The surface this antibody Fv covers on its target, a DUF7793 domain-containing protein from Gammaproteobacteria, is mostly loop: a stretch leaving one helix and a segment near the C-terminus, bordered by a second helix and the N-terminus.

Target: MEPLDTGKVSLCIEDGRYLHAVIYTNGELAEQDIKPVTDYLDRFTLPLPTLIVRKGRYAISIPVQIAMLQQTKRRLKAVAFLERDHKDVIMTRIAANTYFKDIPVKSFYDEEEAVNWLSQHFYQTPLLSDAQNSA

Starting design: VH: EVQLQQSGAELVRAGSSVKMSCKASGYTFTDHAMNWVKQRPGQGLEWIGYIKPYDGSAKYNEKFKGKTTLTVDKSSSTAYMQLRSLTSEDSAVYFCARENYGVIEGPMAYWGQGTTLTVSS VL: DISMTQGTSSLSARLGDRVTISCRASQDISKYLNWYQQKPDGTVSLLIYYASKLHSGVPSRFSGSGSGTDYSLTISTLEQEDIATYFCQQGNKSPATFGGGTKLEIK

A model of the two together, with the target as the first chain:
Amino acid sequence: MEPLDTGKVSLCIEDGRYLHAVIYTNGELAEQDIKPVTDYLDRFTLPLPTLIVRKGRYAISIPVQIAMLQQTKRRLKAVAFLERDHKDVIMTRIAANTYFKDIPVKSFYDEEEAVNWLSQHFYQTPLLSDAQNSA
Amino acid sequence: EVQLQQSGAELVRAGSSVKMSCKASGYTFTDHAMNWVKQRPGQGLEWIGYIKPYDGSAKYNEKFKGKTTLTVDKSSSTAYMQLRSLTSEDSAVYFCARENYGVIEGPMAYWGQGTTLTVSS
Amino acid sequence: DISMTQGTSSLSARLGDRVTISCRASQDISKYLNWYQQKPDGTVSLLIYYASKLHSGVPSRFSGSGSGTDYSLTISTLEQEDIATYFCQQGNKSPATFGGGTKLEIK
Repeated sequence: MEPLDTGKVSLCIEDGRYLHAVIYTNGELAEQDIKPVTDYLDRFTLPLPTLIVRKGRYAISIPVQIAMLQQTKRRLKAVAFLERDHKDVIMTRIAANTYFKDIPVKSFYDEEEAVNWLSQHFYQTPLLSDAQNSA
Repeated sequence: EVQLQQSGAELVRAGSSVKMSCKASGYTFTDHAMNWVKQRPGQGLEWIGYIKPYDGSAKYNEKFKGKTTLTVDKSSSTAYMQLRSLTSEDSAVYFCARENYGVIEGPMAYWGQGTTLTVSS
Repeated sequence: DISMTQGTSSLSARLGDRVTISCRASQDISKYLNWYQQKPDGTVSLLIYYASKLHSGVPSRFSGSGSGTDYSLTISTLEQEDIATYFCQQGNKSPATFGGGTKLEIK
């Protein structure tokens, strides 16, 4: 399955088990950014265990916050954030108490630790076939 | 042993509606999308759409939008397809077929036996 | 929509023959091609996925090959139970589409 790159966010499935999401914009996640991401996530039968990697310093517009509040538990199983500093952790605590309040959320400074925690939420059935993983 | 048991043959009048079922067993029903496929006599196969039992969302081939509604009942592990405003073009065998992986529109490893629909004038 | 063409709608062969069934896509489908068998009683089963991967439980006399737009299914040694109609199907772009089928008969 091909990765998605919106010019602000990149998405791919890692190891056939979880969504690897990189937010690299230094601007705003805006309303027009919603549909490409939700179209990608809707390619999957089940909500996805998700690693979010913060590369940019970004803002989240009110329409995007509303969309995440309304749609998260249909599309995301659990979210691990790979944080750079304490400002990122504060942003994660806000998300966990608002638009991610209905799913497990946890901060990490180390990717291996993040993926180990996220593995508790992996499905037994792979998200992709062996062929799709290697393509 | 994954099994998909479809409801019996239907003979219905043009202009009416019909609802057929596909009862799943041998796996976790909510883990896999369910596809529906049409086969007219002497013709090939047409993909109608799928439904995700996890959240009840469905996607339709544009050719079947307005004609079909896909639903699920999680408690009975049963998928349903309703066809409305029936015409002779709707006379066909209809299959349910399960997705193999967590991604949609992949290979369909398990098929029901088919439900024959005959639409009379 | 991606159209799928099976060039032969009917094919006759003898038991023990090597049989090849072809399938062509209207555009590159990047090996996202599956093969299905429909027995005379109407039963449908998956044989091959991703152009060449054998589905679990399928006899090794079945094989698939191809890339781009051109694909084929081969039965190395035809057996009586292989009497069926064979359909190719692409899963590269929505909507999923099927070939017209190739009916295989014994001479």

Every structure and binding outcome here is a computer prediction, not a measurement. Numbering runs sequentially along each chain rather than following an antibody scheme.

In the starting design, our first lead, heavy-chain residues 102–104 of CDR-H3 form backbone hydrogen bonds with target Arg43, Thr45, Pro126 and Leu127.

Problem: What happens with heavy-chain Ala33→Met and Tyr50→Phe, plus light-chain Tyr50→Phe?

Solution: Computed binding drops sharply. The original residues respectively graze target Thr45, graze Asp42 and rest against Ala131. Added bulk or lost hydroxyls could be responsible, but the new complex is too uncertain to tell.

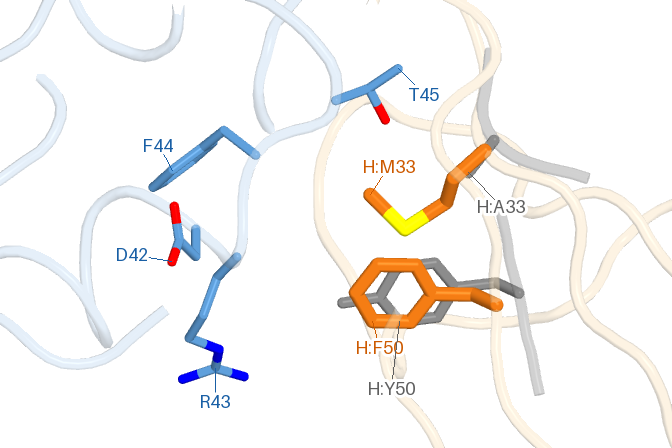
Heavy-chain Ala33→Met and Tyr50→Phe near target Asp42 and Thr45, with old side chains gray, new ones orange and target residues blue. Each close-up shows one of several predicted models, with close polar atoms joined by dashes; the description keeps to bonds found in a majority of the models.

Problem: How about heavy-chain Tyr50→Arg, Gly102→Ile and Val103→Ile?

Solution: A large predicted loss. Heavy-chain Gly102 and Val103 both bond to target Leu127's backbone, and the valine contacts target Phe44 and Leu128. Adjacent isoleucines might distort this pairing, though no reliable structure emerges.

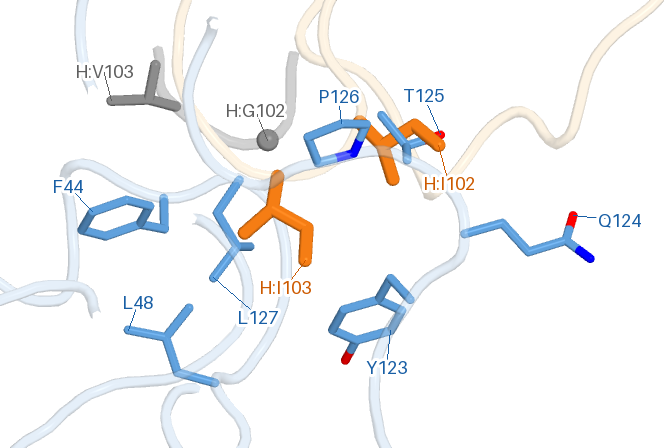
Heavy-chain Gly102→Ile and Val103→Ile, overlaid on the earlier pose near target Phe44 and Leu127.

Problem: What follows from heavy-chain Ala33→Pro and Tyr54→Leu with light-chain Tyr32→Phe?

Solution: The design scores far below the current lead. Heavy-chain Tyr54 ordinarily lies against target Leu46 and Pro47. Leucine may cover them less well, and proline may strain its loop, but their placement is unresolved.

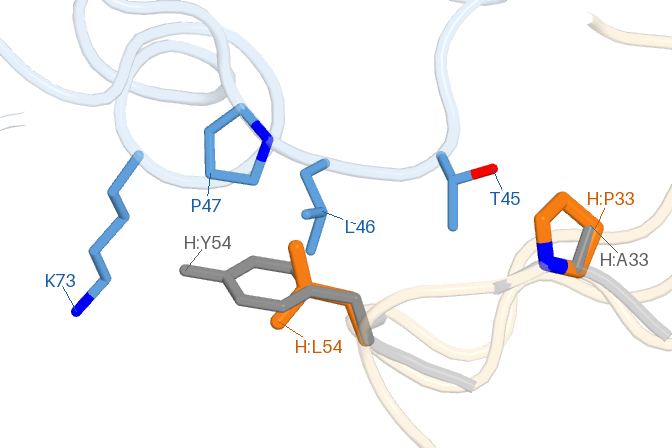
Heavy-chain Tyr54→Leu and Ala33→Pro, overlaid on the earlier pose near target Thr45, Leu46 and Pro47.

Problem: Where do heavy-chain Lys52→Arg, Tyr54→Leu and Ile104→Val take us?

Solution: Computed binding goes far down. In the lead, heavy-chain Lys52 bonds to the backbone of target Asp42 and Phe44, while heavy-chain Ile104 leans on target Arg43. Arginine's broader tip might fit poorly, although there is no dependable geometry to check.

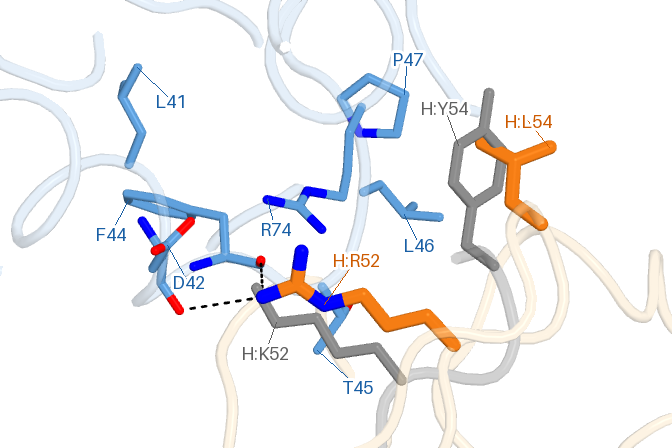
Heavy-chain Lys52→Arg and Tyr54→Leu beside target Asp42, Phe44 and Pro47.

Problem: What do you expect from heavy-chain Asp55→Lys and Tyr101→Leu?

Solution: A steep predicted loss. The aspartate adjoins target Arg74, which could repel lysine, and the tyrosine covers target Leu128 and Ser129. The altered antibody cannot be placed reliably.

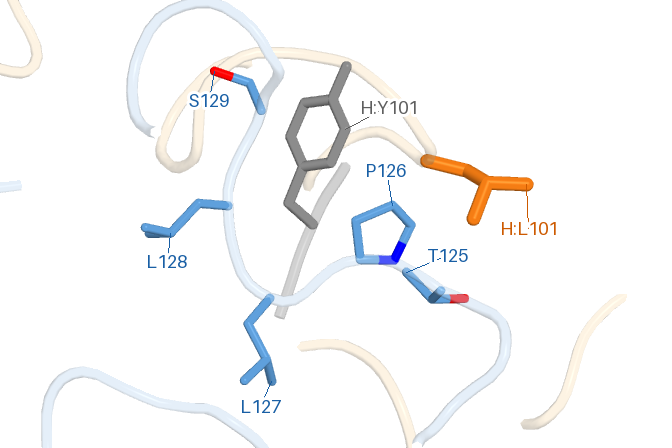
Heavy-chain Tyr101→Leu, overlaid on the earlier pose near target Leu128 and Ser129.

Problem: How does heavy-chain His32→Tyr fare with light-chain Tyr32→Arg and Tyr50→Phe?

Solution: It scores far below the lead. The histidine originally meets target Thr125, while the tyrosines lie by target Met1 and Ala131. With the new arrangement uncertain, contacts cannot explain the drop.

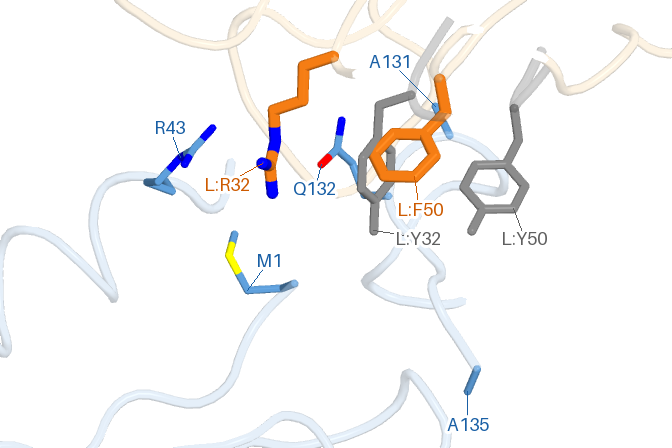
Light-chain Tyr32→Arg and Tyr50→Phe near target Met1, Ala131 and Gln132.

Problem: What if we pair heavy-chain Tyr101→Phe with light-chain Tyr32→Trp?

Solution: Computed binding falls a long way. The ring against target Leu128 and Ser129 loses its hydroxyl, and the one skimming target Met1 grows. Crowding by tryptophan is conceivable, but no trustworthy pose shows it.

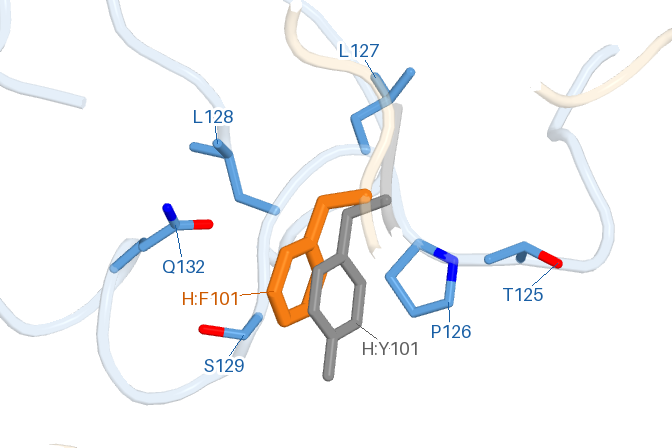
Heavy-chain Tyr101→Phe beside target Pro126, Leu128 and Ser129.

Problem: What comes of heavy-chain His32→Thr and Gly102→Leu?

Solution: A predicted gain, making this the current lead. Leucine keeps the backbone bonds to target Thr45 and Pro126, loses that to Leu127, and nestles against Leu46, Tyr123, Thr125 and Leu127. It plausibly fills a largely hydrophobic space that glycine leaves empty. Threonine only brushes target Thr125, which now bonds to heavy-chain Asp31, so either change may contribute.

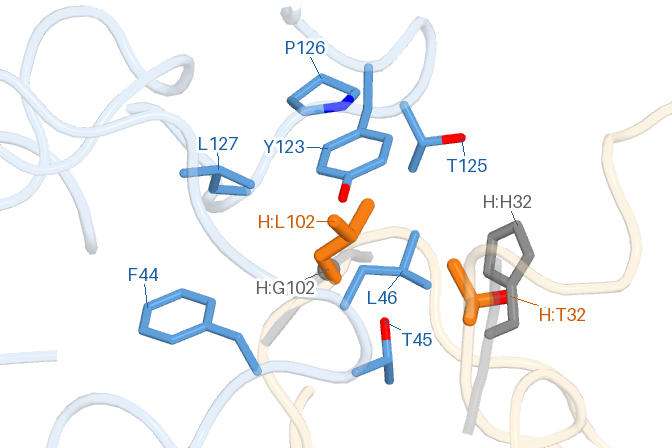
Heavy-chain Gly102→Leu and His32→Thr among target Leu46, Tyr123, Thr125 and Leu127.

Problem: From here, what do heavy-chain Ala33→Val and Tyr101→Val do?

Solution: They send computed binding sharply down. Heavy-chain Val33 sits more firmly against target Thr45, while heavy-chain Val101 trades target Pro126 for Leu127. Light-chain Tyr32 loses its bond to target Met1. Valine may be too short to replace the ring.

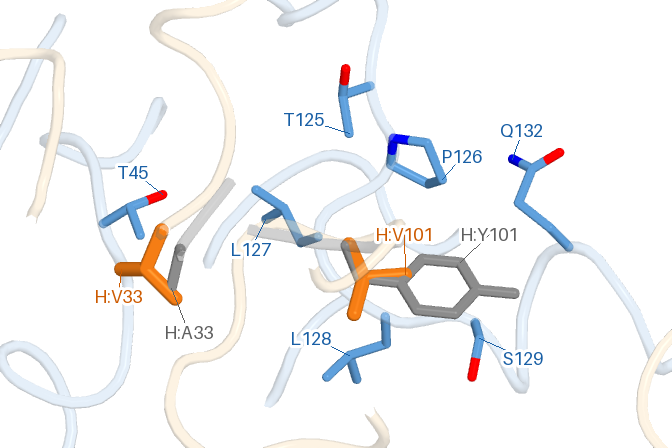
Heavy-chain Tyr101→Val and Ala33→Val near target Thr45, Pro126 and Leu128.

Problem: And heavy-chain Lys52→His with Leu102→Met?

Solution: The predicted loss is large. In the lead, the lysine lightly contacts target Asp42, Phe44 and Thr45, and the leucine sits between target Leu46 and Leu127. Histidine's shorter reach or methionine's flexibility might matter, but the resulting interface is undetermined.

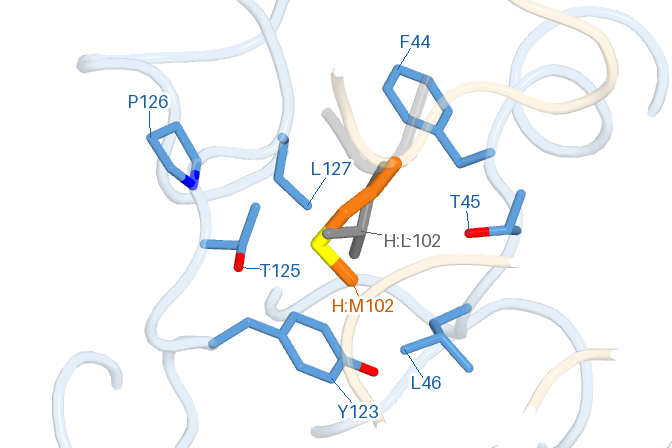
Heavy-chain Leu102→Met among target Leu46, Tyr123 and Leu127.

Problem: Which way do heavy-chain Thr32→His and Ser57→Leu move things?

Solution: Computed binding goes up, and both changes carry forward. The restored histidine, like threonine, grazes target Thr45 and Thr125. Leucine just reaches target Arg74, whereas serine has no consistent partner. The benefit may be indirect: heavy-chain Lys52 regains its bond to target Phe44, heavy-chain Asp55 meets target Arg74, and heavy-chain Asp31 exchanges target Thr125 for Leu46.

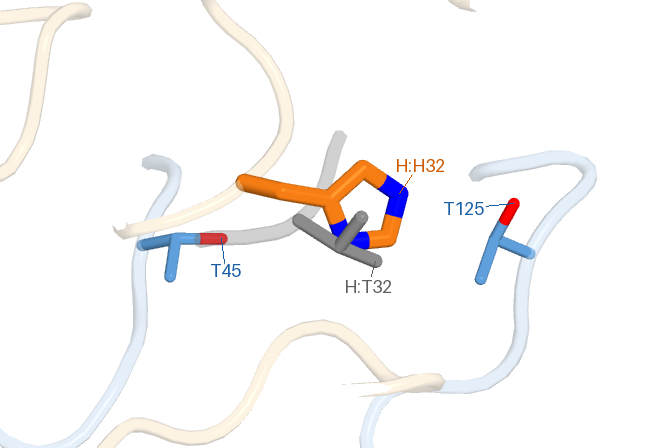
Heavy-chain Thr32→His beside target Thr45 and Thr125.

Problem: What about heavy-chain His32→Tyr, Leu102→Ile and Ile104→Leu?

Solution: This design scores far below the current lead. Tyrosine bonds to target Thr125, and the new leucine adds contact with target Phe44 and Thr45. However, heavy-chain Ile102 lacks the backbone bond to target Leu127, and heavy-chain Asp31 and Lys52 lose their bonds to target Asp42, Phe44 and Thr45. Extra packing apparently cannot repay those losses.

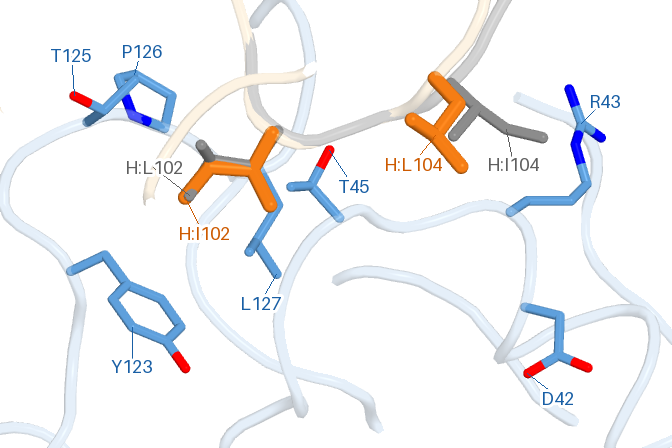
Heavy-chain Leu102→Ile and Ile104→Leu near target Arg43, Thr45 and Leu127.

Problem: How do heavy-chain Glu99→Gly, Tyr101→Phe and Ile104→Ser compare?

Solution: The design scores above the lead and replaces it. Serine keeps the backbone pairing with target Arg43 and swaps nonpolar contact for a hydroxyl bond to that backbone. Phenylalanine still covers target Pro126, Leu128 and Ser129, suggesting the ring suffices. Glycine gives up a faint touch on target Thr45 and may let the loop settle.

Elsewhere, light-chain Tyr32 gains a bond to target Asp130, though heavy-chain Lys59 approaches the similarly charged target Arg43. No single change can claim the gain.

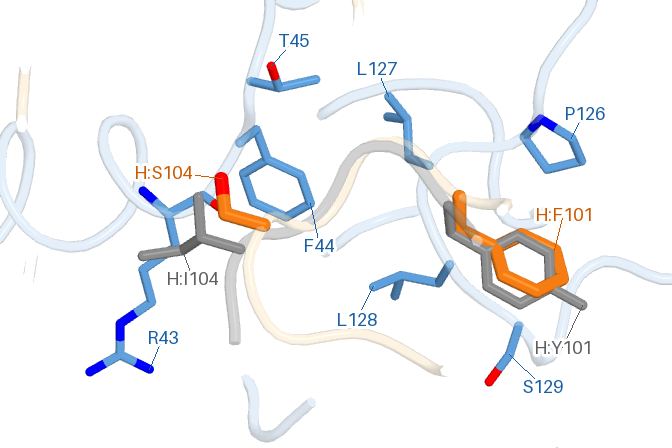
Heavy-chain Tyr101→Phe and Ile104→Ser near target Arg43, Pro126 and Leu128.

Problem: What results from heavy-chain His32→Asp and light-chain Tyr32→Phe?

Solution: A large predicted loss. Aspartate only skims target Thr125, and phenylalanine cannot make tyrosine's hydrogen bonds to target Met1 and Asp130. The antibody shifts, and heavy-chain Leu102 loses its backbone bond to target Leu127. The missing hydroxyl is a plausible cause, as is the added charge.

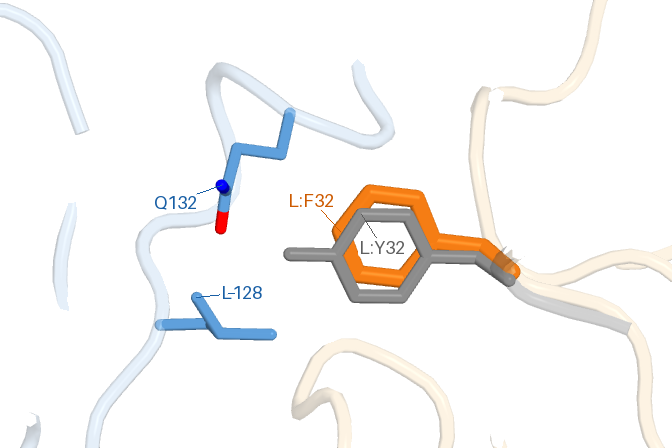
Light-chain Tyr32→Phe near target Leu128 and Gln132, with the old binder overlaid on the new pose.

The best design, far above the start in predicted binding, carries heavy-chain Ser57→Leu, Glu99→Gly, Tyr101→Phe, Gly102→Leu and Ile104→Ser, and its interface is modelled with confidence.

Final design: VH: EVQLQQSGAELVRAGSSVKMSCKASGYTFTDHAMNWVKQRPGQGLEWIGYIKPYDGLAKYNEKFKGKTTLTVDKSSSTAYMQLRSLTSEDSAVYFCARGNFLVSEGPMAYWGQGTTLTVSS VL: DISMTQGTSSLSARLGDRVTISCRASQDISKYLNWYQQKPDGTVSLLIYYASKLHSGVPSRFSGSGSGTDYSLTISTLEQEDIATYFCQQGNKSPATFGGGTKLEIK

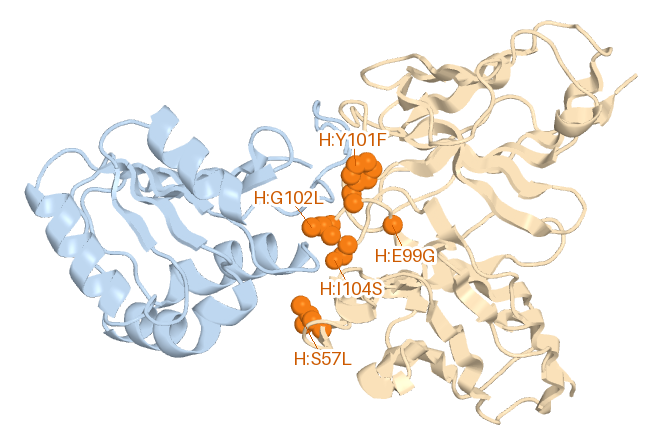
The final complex, with the target pale blue, the binder pale orange and changed side chains as orange spheres.

What, then, does this target want? The predictions favor a heavy-chain CDR-H3 whose backbone pairs with both target segments, carrying an aromatic ring at 101, leucine at 102, valine at 103 and a small hydrogen-bonding residue at 104. Around it, they favor heavy-chain Lys52 bonding to target backbone, Tyr54 over target Leu46 and Pro47, heavy-chain Asp55 in a salt bridge with target Arg74, and heavy-chain Leu57 against target Asp42. Light-chain Tyr32 offers its hydroxyl to target Met1 and Asp130.

They disfavor trading backbone hydrogen bonds for bulk, removing the rings at heavy-chain 54 or 101, placing isoleucine or methionine at heavy-chain 102, and replacing heavy-chain Lys52 or light-chain Tyr32. Because every change comes with others, these preferences remain inferences.